# Editing a minibinder against a DUF4832 protein

The target is a DUF4832 domain-containing protein from Elioraea sp. Yellowstone, possibly a single domain of it: MPPPASRDDETERRLAREGARRGAVQVTLRWESTADLDLYVACPSGAMISYANPRACGGELDVDMNVGLRRVRDPIENVTWPEAAAPSGTYRVLVSNLGEADGRTAAVPFLVRIKLGERIEEVRGTARSAEPRQVASFTVP

The starting design is a 93-residue minibinder: MSLRERIKRALAENYRAFRSGEEPSPDEDFSPELREALRELFRESDGVPFRAPVFAPDSSELALVEFRVVREGGRRRLFISVNGRERELELRR

Predicted structure:
Amino acid sequence: MPPPASRDDETERRLAREGARRGAVQVTLRWESTADLDLYVACPSGAMISYANPRACGGELDVDMNVGLRRVRDPIENVTWPEAAAPSGTYRVLVSNLGEADGRTAAVPFLVRIKLGERIEEVRGTARSAEPRQVASFTVP
Amino acid sequence: MSLRERIKRALAENYRAFRSGEEPSPDEDFSPELREALRELFRESDGVPFRAPVFAPDSSELALVEFRVVREGGRRRLFISVNGRERELELRR
Repeated sequence: MPPPASRDDETERRLAREGARRGAVQVTLRWESTADLDLYVACPSGAMISYANPRACGGELDVDMNVGLRRVRDPIENVTWPEAAAPSGTYRVLVSNLGEADGRTAAVPFLVRIKLGERIEEVRGTARSAEPRQVASFTVP
Repeated sequence: MSLRERIKRALAENYRAFRSGEEPSPDEDFSPELREALRELFRESDGVPFRAPVFAPDSSELALVEFRVVREGGRRRLFISVNGRERELELRR
């Protein structure tokens, strides 16, 4: 049984800091550096939720950090679907690493959290490439 | 909005210019917003390349786009790379 969200939940702290939405289905990306990592979610239809197409298949990317001059060492990105809005099917979660402001790209550890109603799954990985790479998948019944 | 944010967003809006197998023509294929952001990059670059994936809205197929300003022989030159294929890019006023 996954633990409930708490005041010590770092993902929740960052979401609150950014005024991010919550949803019945939710995908977050957090990492620990000023690198510009980006979160992508491929819908069952093939449409991609991203900074370039922030609304697709009923979902929305509302927080996209570390792009320009505002860079922090505790960033988060967030995609949510309201109750009953996510189509049934298999979703893919991808991450890219566009690097630091000075053009350097180091491997960056990250955490993806996937919330499906009351269930929470967390996936850790390392982002190395500007090309988005699949890091997780999930199915909405 | 920072220059990098402007380029990133303008590239997203210009996804058609980067379709597989096609070489973009700035005067015909780039929006005014992308062209202006690239002129600023050309003028202001500290040599750091800009790179981002570009998608069509209904597809997960992508083009990896990179812009690089090189200083050589007292001149500045702007290069674009699309999926690893690099060429010099000339922007008219």

The target's site spans strands and loops, mixing acidic residues (D36, D38, D64) with aromatic and nonpolar ones (Y40, M48, Y51, V67, L98, P132). All structures and binding effects here come from computation, with none measured. The starting design, which has no reliable predicted placement on the target, is the current lead.

## 1. K8A

Binder K8 sits in the first helix, its contacts unknown. What happens if it is trimmed to alanine?

The design ranks lower and is set aside. Its placement is still uncertain, so no contact explains the drop.

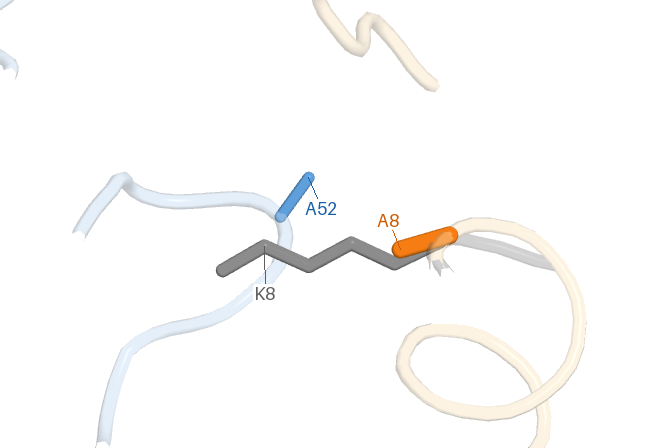
K8A near target A52, with the old binder laid onto the new pose; close-ups show the old side chain gray, the new orange and target residues blue. Each close-up shows one of several predicted models, with close polar atoms joined by dashes; the text goes by what most predictions agree on, which may be fewer bonds.

## 2. E5R

Binder E5, in the same helix, also has no known partners. How does reversing its charge with arginine fare?

It makes a poorer predicted binder and is dropped. Neither version docks convincingly, leaving the cause open.

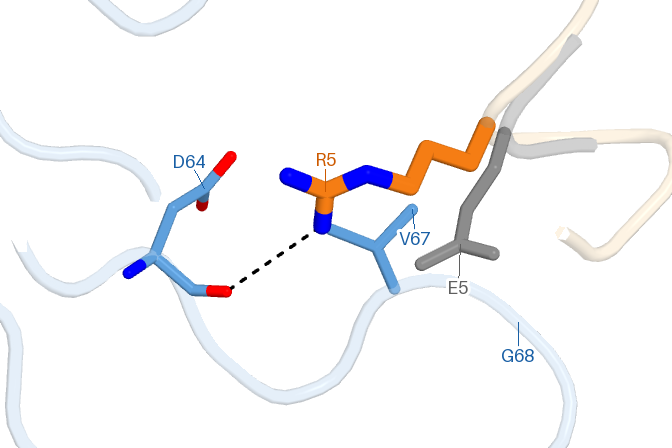
E5R with target D64, V67 and G68.

## 3. F55H

Binder F55 lies in a loop, with no assignable contacts. What does a smaller, polar histidine ring do?

Predicted affinity is far higher, and this design becomes the current lead. The binder now has a credible pose, with H55 against target M48 and hydrogen-bonded to target S50. Histidine probably suits this spot because it can both pack and hydrogen-bond, which phenylalanine cannot.

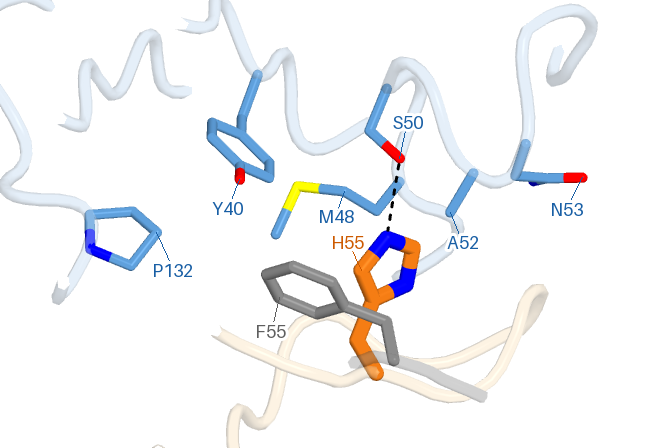
F55H with target Y40, M48, S50, A52, N53 and P132.

## 4. P57F

Binder P57, in that loop, hydrogen-bonds through its backbone to the target's M48 backbone and to target N53. What follows from substituting phenylalanine?

The edit is predicted to weaken binding greatly and is discarded. The pose becomes unreliable. Proline restricts backbone rotation, so it may hold the loop in a shape that fits the target.

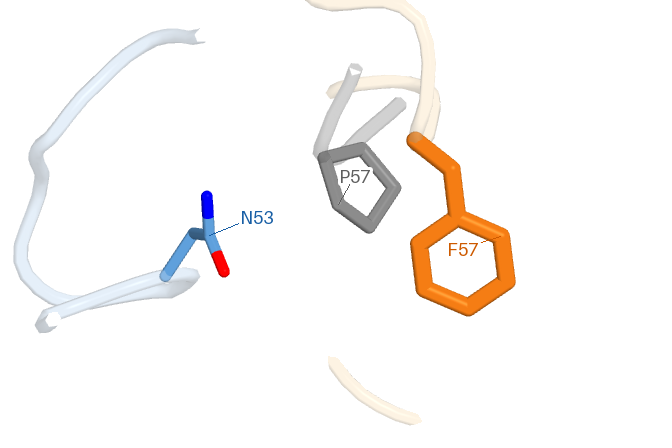
P57F beside target N53.

## 5. K8L

In the current lead, binder K8 forms salt bridges with target D36 and D38 and packs against target Y51 and L98. Can leucine do the job?

This design ranks far lower, and K8 stays. No dependable pose remains. Leucine offers nonpolar surface but no positive charge, which likely leaves the aspartates without a partner.

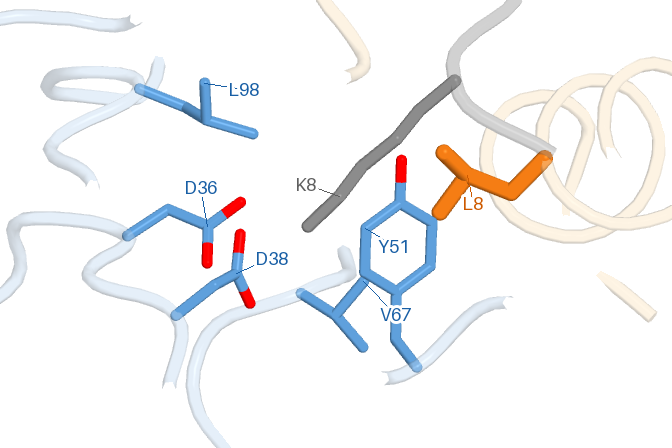
K8L with target D36, D38, Y51, V67 and L98.

## 6. R4K

Binder R4, in the first helix, hydrogen-bonds to the backbone of target L98. Is lysine an equivalent?

Predicted affinity is lower, so arginine is retained. K4 bonds to the backbone of target A101 instead. Since both residues are positive, arginine's reach or its broad guanidinium group may make the difference.

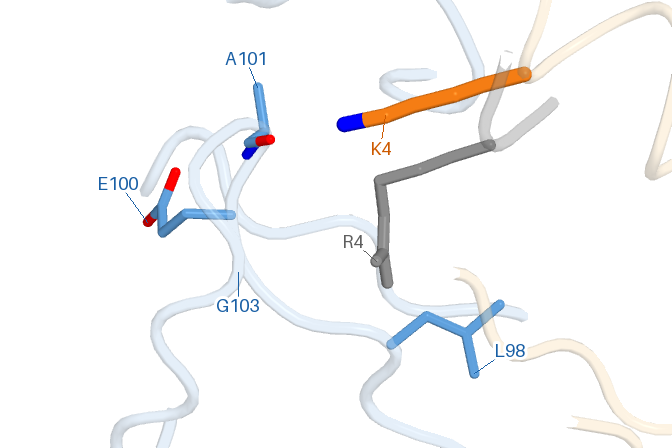
R4K with target L98, E100, A101 and G103.

## 7. L64Y

Binder L64, on the second strand, rests against target A130 and E131. How does tyrosine fare there?

The design is a much poorer predicted binder and is not kept. Its position on the target is no longer well defined. The long, rigid ring may not fit where leucine does.

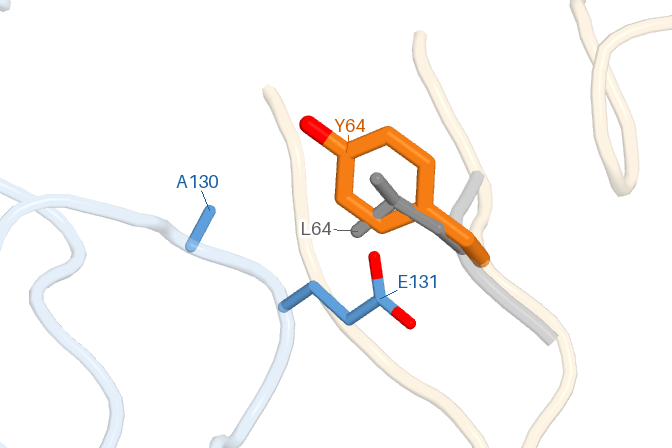
L64Y with target A130 and E131.

## 8. R9Y

Binder R9, in the first helix, makes no consistent target contact. What does tyrosine change?

It is predicted to strengthen binding greatly, and the design takes over as the current lead. Y9 packs against target Y51 and V67 and hydrogen-bonds to target D64. Binder R4 also gains contact with target G103, and binder A52 with target L98. The ring probably covers a nonpolar patch that arginine leaves unused, helping seat the helix.

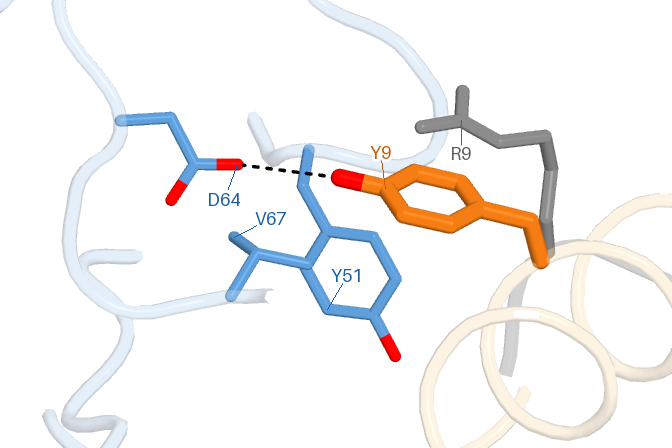
R9Y with target Y51, D64 and V67.

## 9. E22G

Binder E22 is a loop residue with no lasting target contact. What if glycine removes its side chain?

The design ranks about the same and is not adopted. G22 is equally unengaged, so the interface probably feels little of the edit.

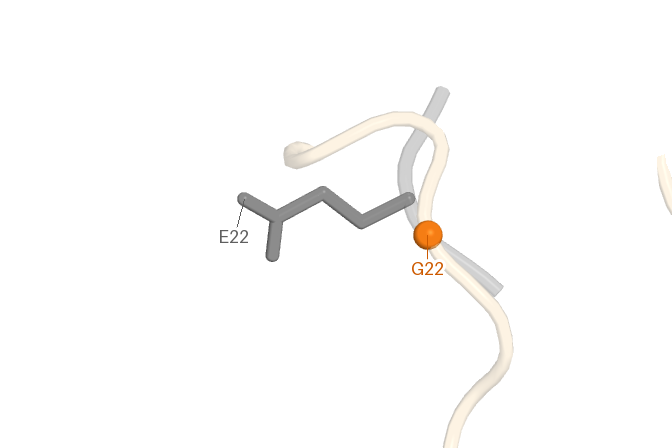
E22G, with no target residue close enough to draw.

## 10. L62F

Binder L62, in a loop, packs against target M48 and P132. What is the effect of the larger phenylalanine?

This is a better predicted binder and becomes the current lead. F62 keeps those partners and reaches target Y40, although binder P53 loses contact with Y40 and binder S60 with M48. The ring seems to fill this nonpolar patch well enough to outweigh those losses.

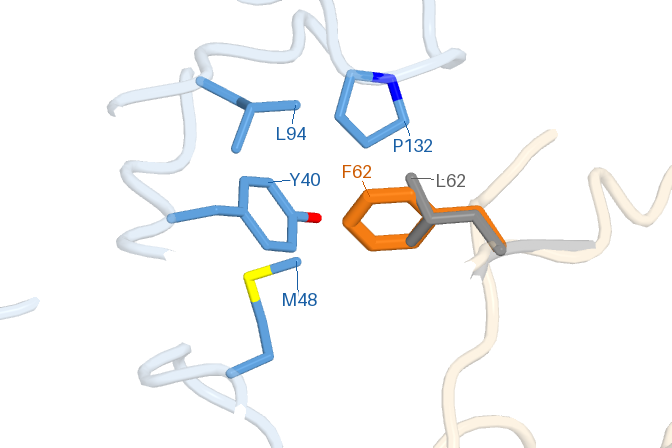
L62F with target Y40, M48, L94 and P132.

## 11. P57N

Binder P57 makes backbone hydrogen bonds with target M48 and N53, and also packs against N53. Can the small, polar asparagine stand in?

Predicted affinity is far lower, and proline stays. N57 keeps the M48 bond and the N53 packing but loses the N53 bond. Binder L64 leaves target E131, while binder P53 meets target L98. With both phenylalanine and asparagine faring badly, proline's backbone constraint is a likelier explanation than size.

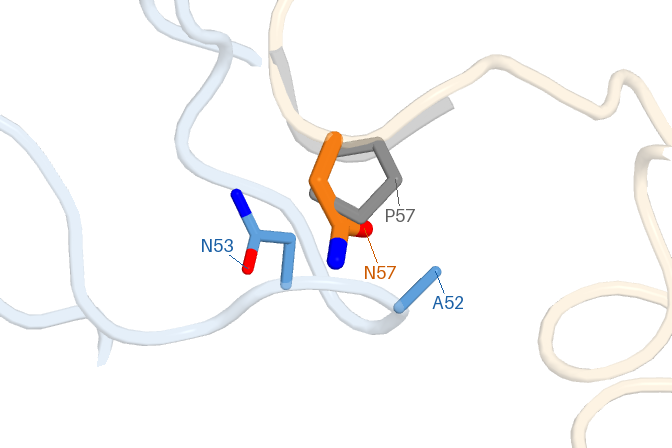
P57N with target A52 and N53.

## 12. L91I

Binder L91, in a loop near the chain's end, has no steady partner on the target. Does isoleucine's different branching matter?

Predicted affinity is essentially unchanged, and the current lead stands. I91 makes no steady contact either, as befits a conservative swap away from the interface.

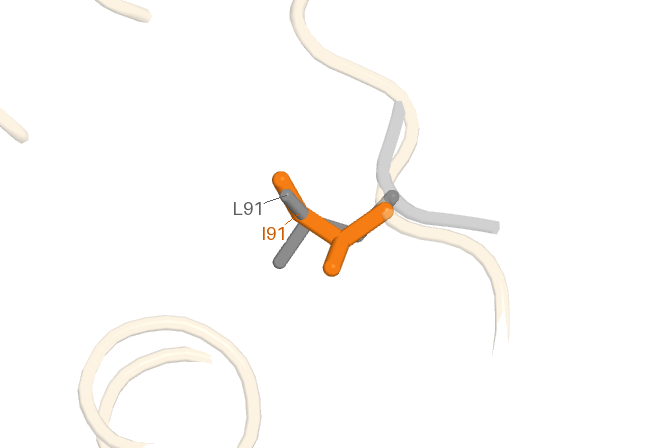
L91I, with no target residue near enough to show.

## 13. V48A

Binder V48, in a loop, leans on target G103. What comes of shortening it to alanine?

The design ranks about level and is not carried forward. A48 only grazes target D102, while binder R4 gains contact with target A101. Either valine's contact is worth little or the new one offsets its loss.

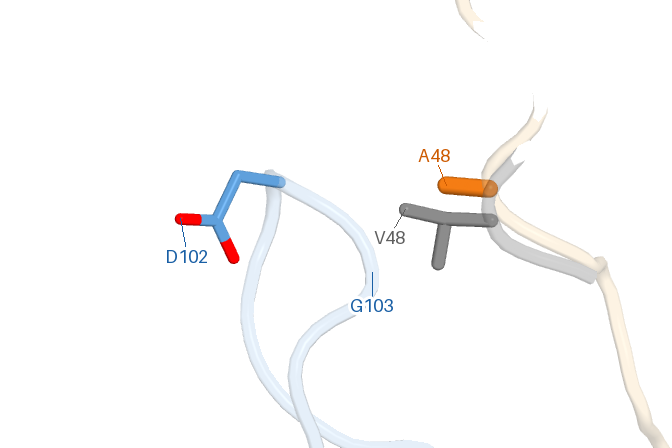
V48A with target D102 and G103.

## 14. E5Y

Binder E5 packs against target V67 in the current lead. What does a tyrosine ring bring?

Predicted binding hardly moves, so E5 remains. Y5 touches target G68 as well as V67, but this extra contact at a loop surface apparently adds little.

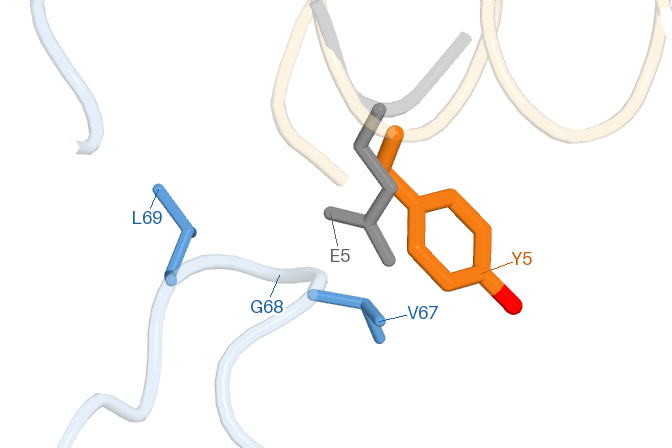
E5Y with target V67, G68 and L69.

## 15. D58V

Binder D58, in the loop beside P57, just brushes target G46 and A47. How does nonpolar valine compare?

It gives a comparable predicted binder, and the current lead is unchanged. V58 packs against both residues, and binder H55 gains target Y40. However, binder P57 loses its hydrogen bond to target N53, and binder S60 its bonds to target G46 and R92. Added packing and lost bonds may cancel. This also suggests that losing the N53 bond does not alone explain P57N.

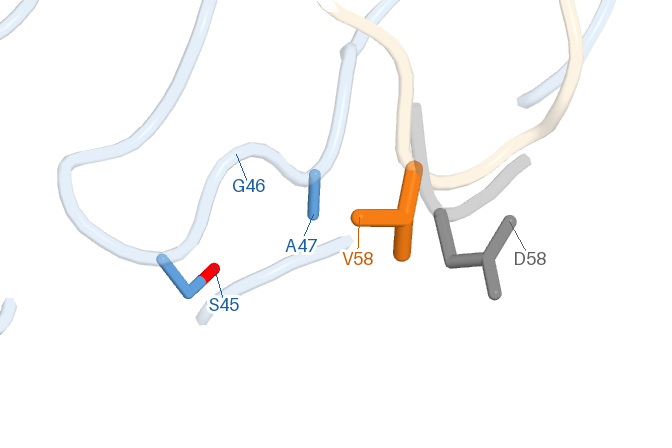
D58V with target S45, G46 and A47.

## 16. K8E

Binder K8 still pairs with target D36 and D38 and lies against target Y51 and L98. What does glutamate do here?

The design ranks far lower and is dropped. E8 puts a negative charge near target D36, the salt bridges and packing disappear, and binder S2 loses target L69. Repulsion probably contributes, but alanine and leucine also rank lower, so the common cause seems to be the missing positive charge.

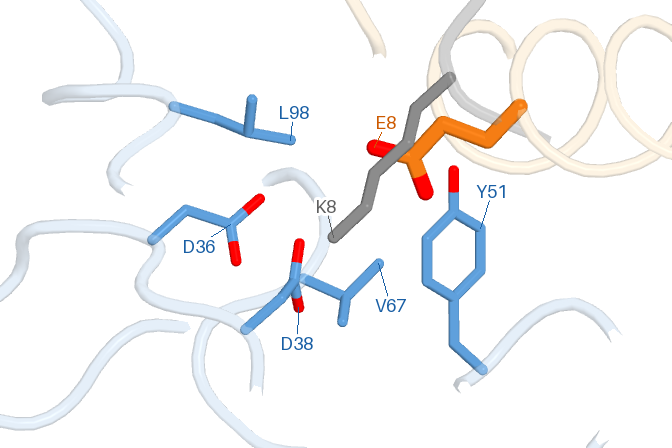
K8E with target D36, D38, Y51, V67 and L98.

## 17. R51K

Binder R51, on the first strand, makes only glancing contact with target L98 and A130. Does lysine behave differently?

Predicted affinity is about the same, and R51 stays. K51 packs against target A130, but this position appears peripheral enough to accept either basic residue.

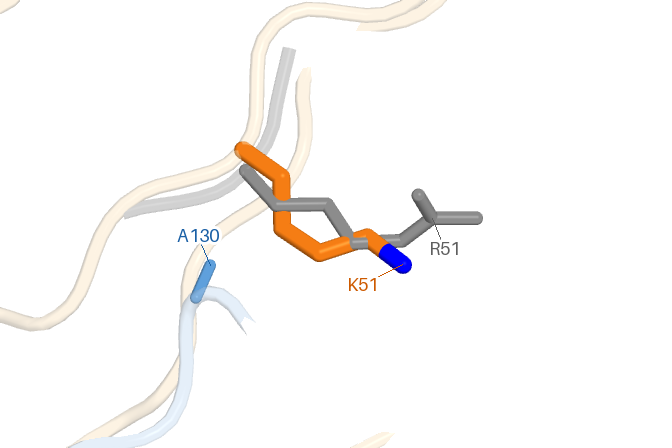
R51K beside target A130.

## 18. Y9F

Binder Y9 packs against target Y51 and V67 and hydrogen-bonds to target D64. What happens when phenylalanine removes its hydroxyl?

The two designs rank about equally, and tyrosine is kept. F9 preserves the packing without the hydrogen bond, which suggests that the ring supplies most of the predicted gain from R9Y.

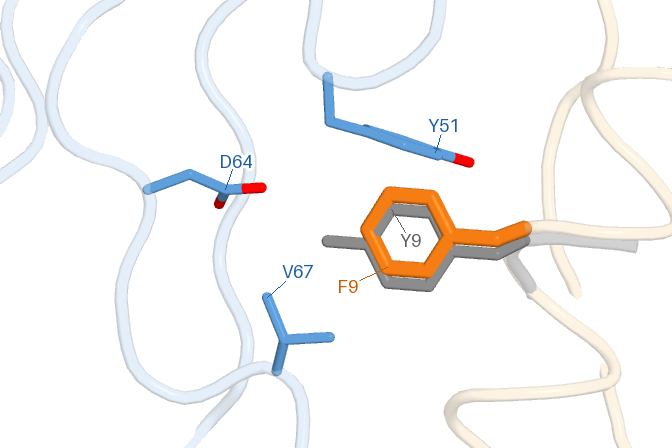
Y9F with target Y51, D64 and V67.

## The best design and what the target wants

The best design carries F55H, R9Y and L62F, ranks far higher than the start and has a confidently predicted interface.

Its sequence is: MSLRERIKYALAENYRAFRSGEEPSPDEDFSPELREALRELFRESDGVPFRAPVHAPDSSEFALVEFRVVREGGRRRLFISVNGRERELELRR

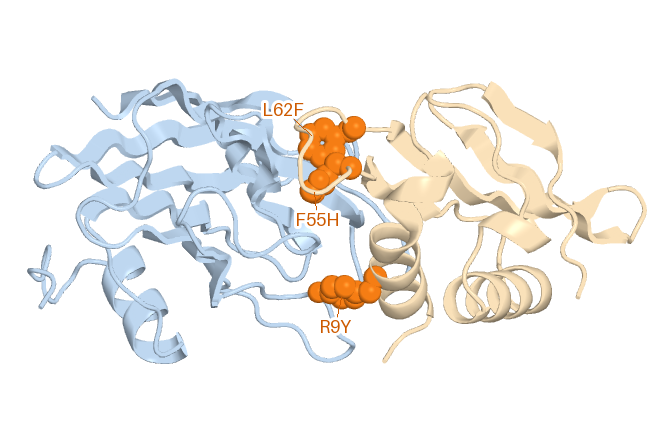
The final complex, with the target pale blue, the binder pale orange and side chains that differ from the start as orange spheres.

On the binder's first helix, the predictions favor lysine at position 8, facing target D36 and D38, and an aromatic ring at 9, covering target Y51 and V67. Tyrosine and phenylalanine serve about equally at 9, while arginine is preferred to lysine at 4.

Along the binder's stretch from 55 to 64, they favor histidine at 55 for target M48 and S50, proline at 57 beside target M48 and N53, phenylalanine at 62 against target Y40, M48 and P132, and leucine at 64 against target A130 and E131. Binder S59 and S60 add backbone bonds to target G46, though neither is tested by an edit.

The predictions argue against a neutral or acidic residue at binder position 8, replacing proline at 57, and tyrosine at 64. Added packing at 5, 51 or 58 brings no clear predicted gain, so the choice of position seems to matter as much as the added contact.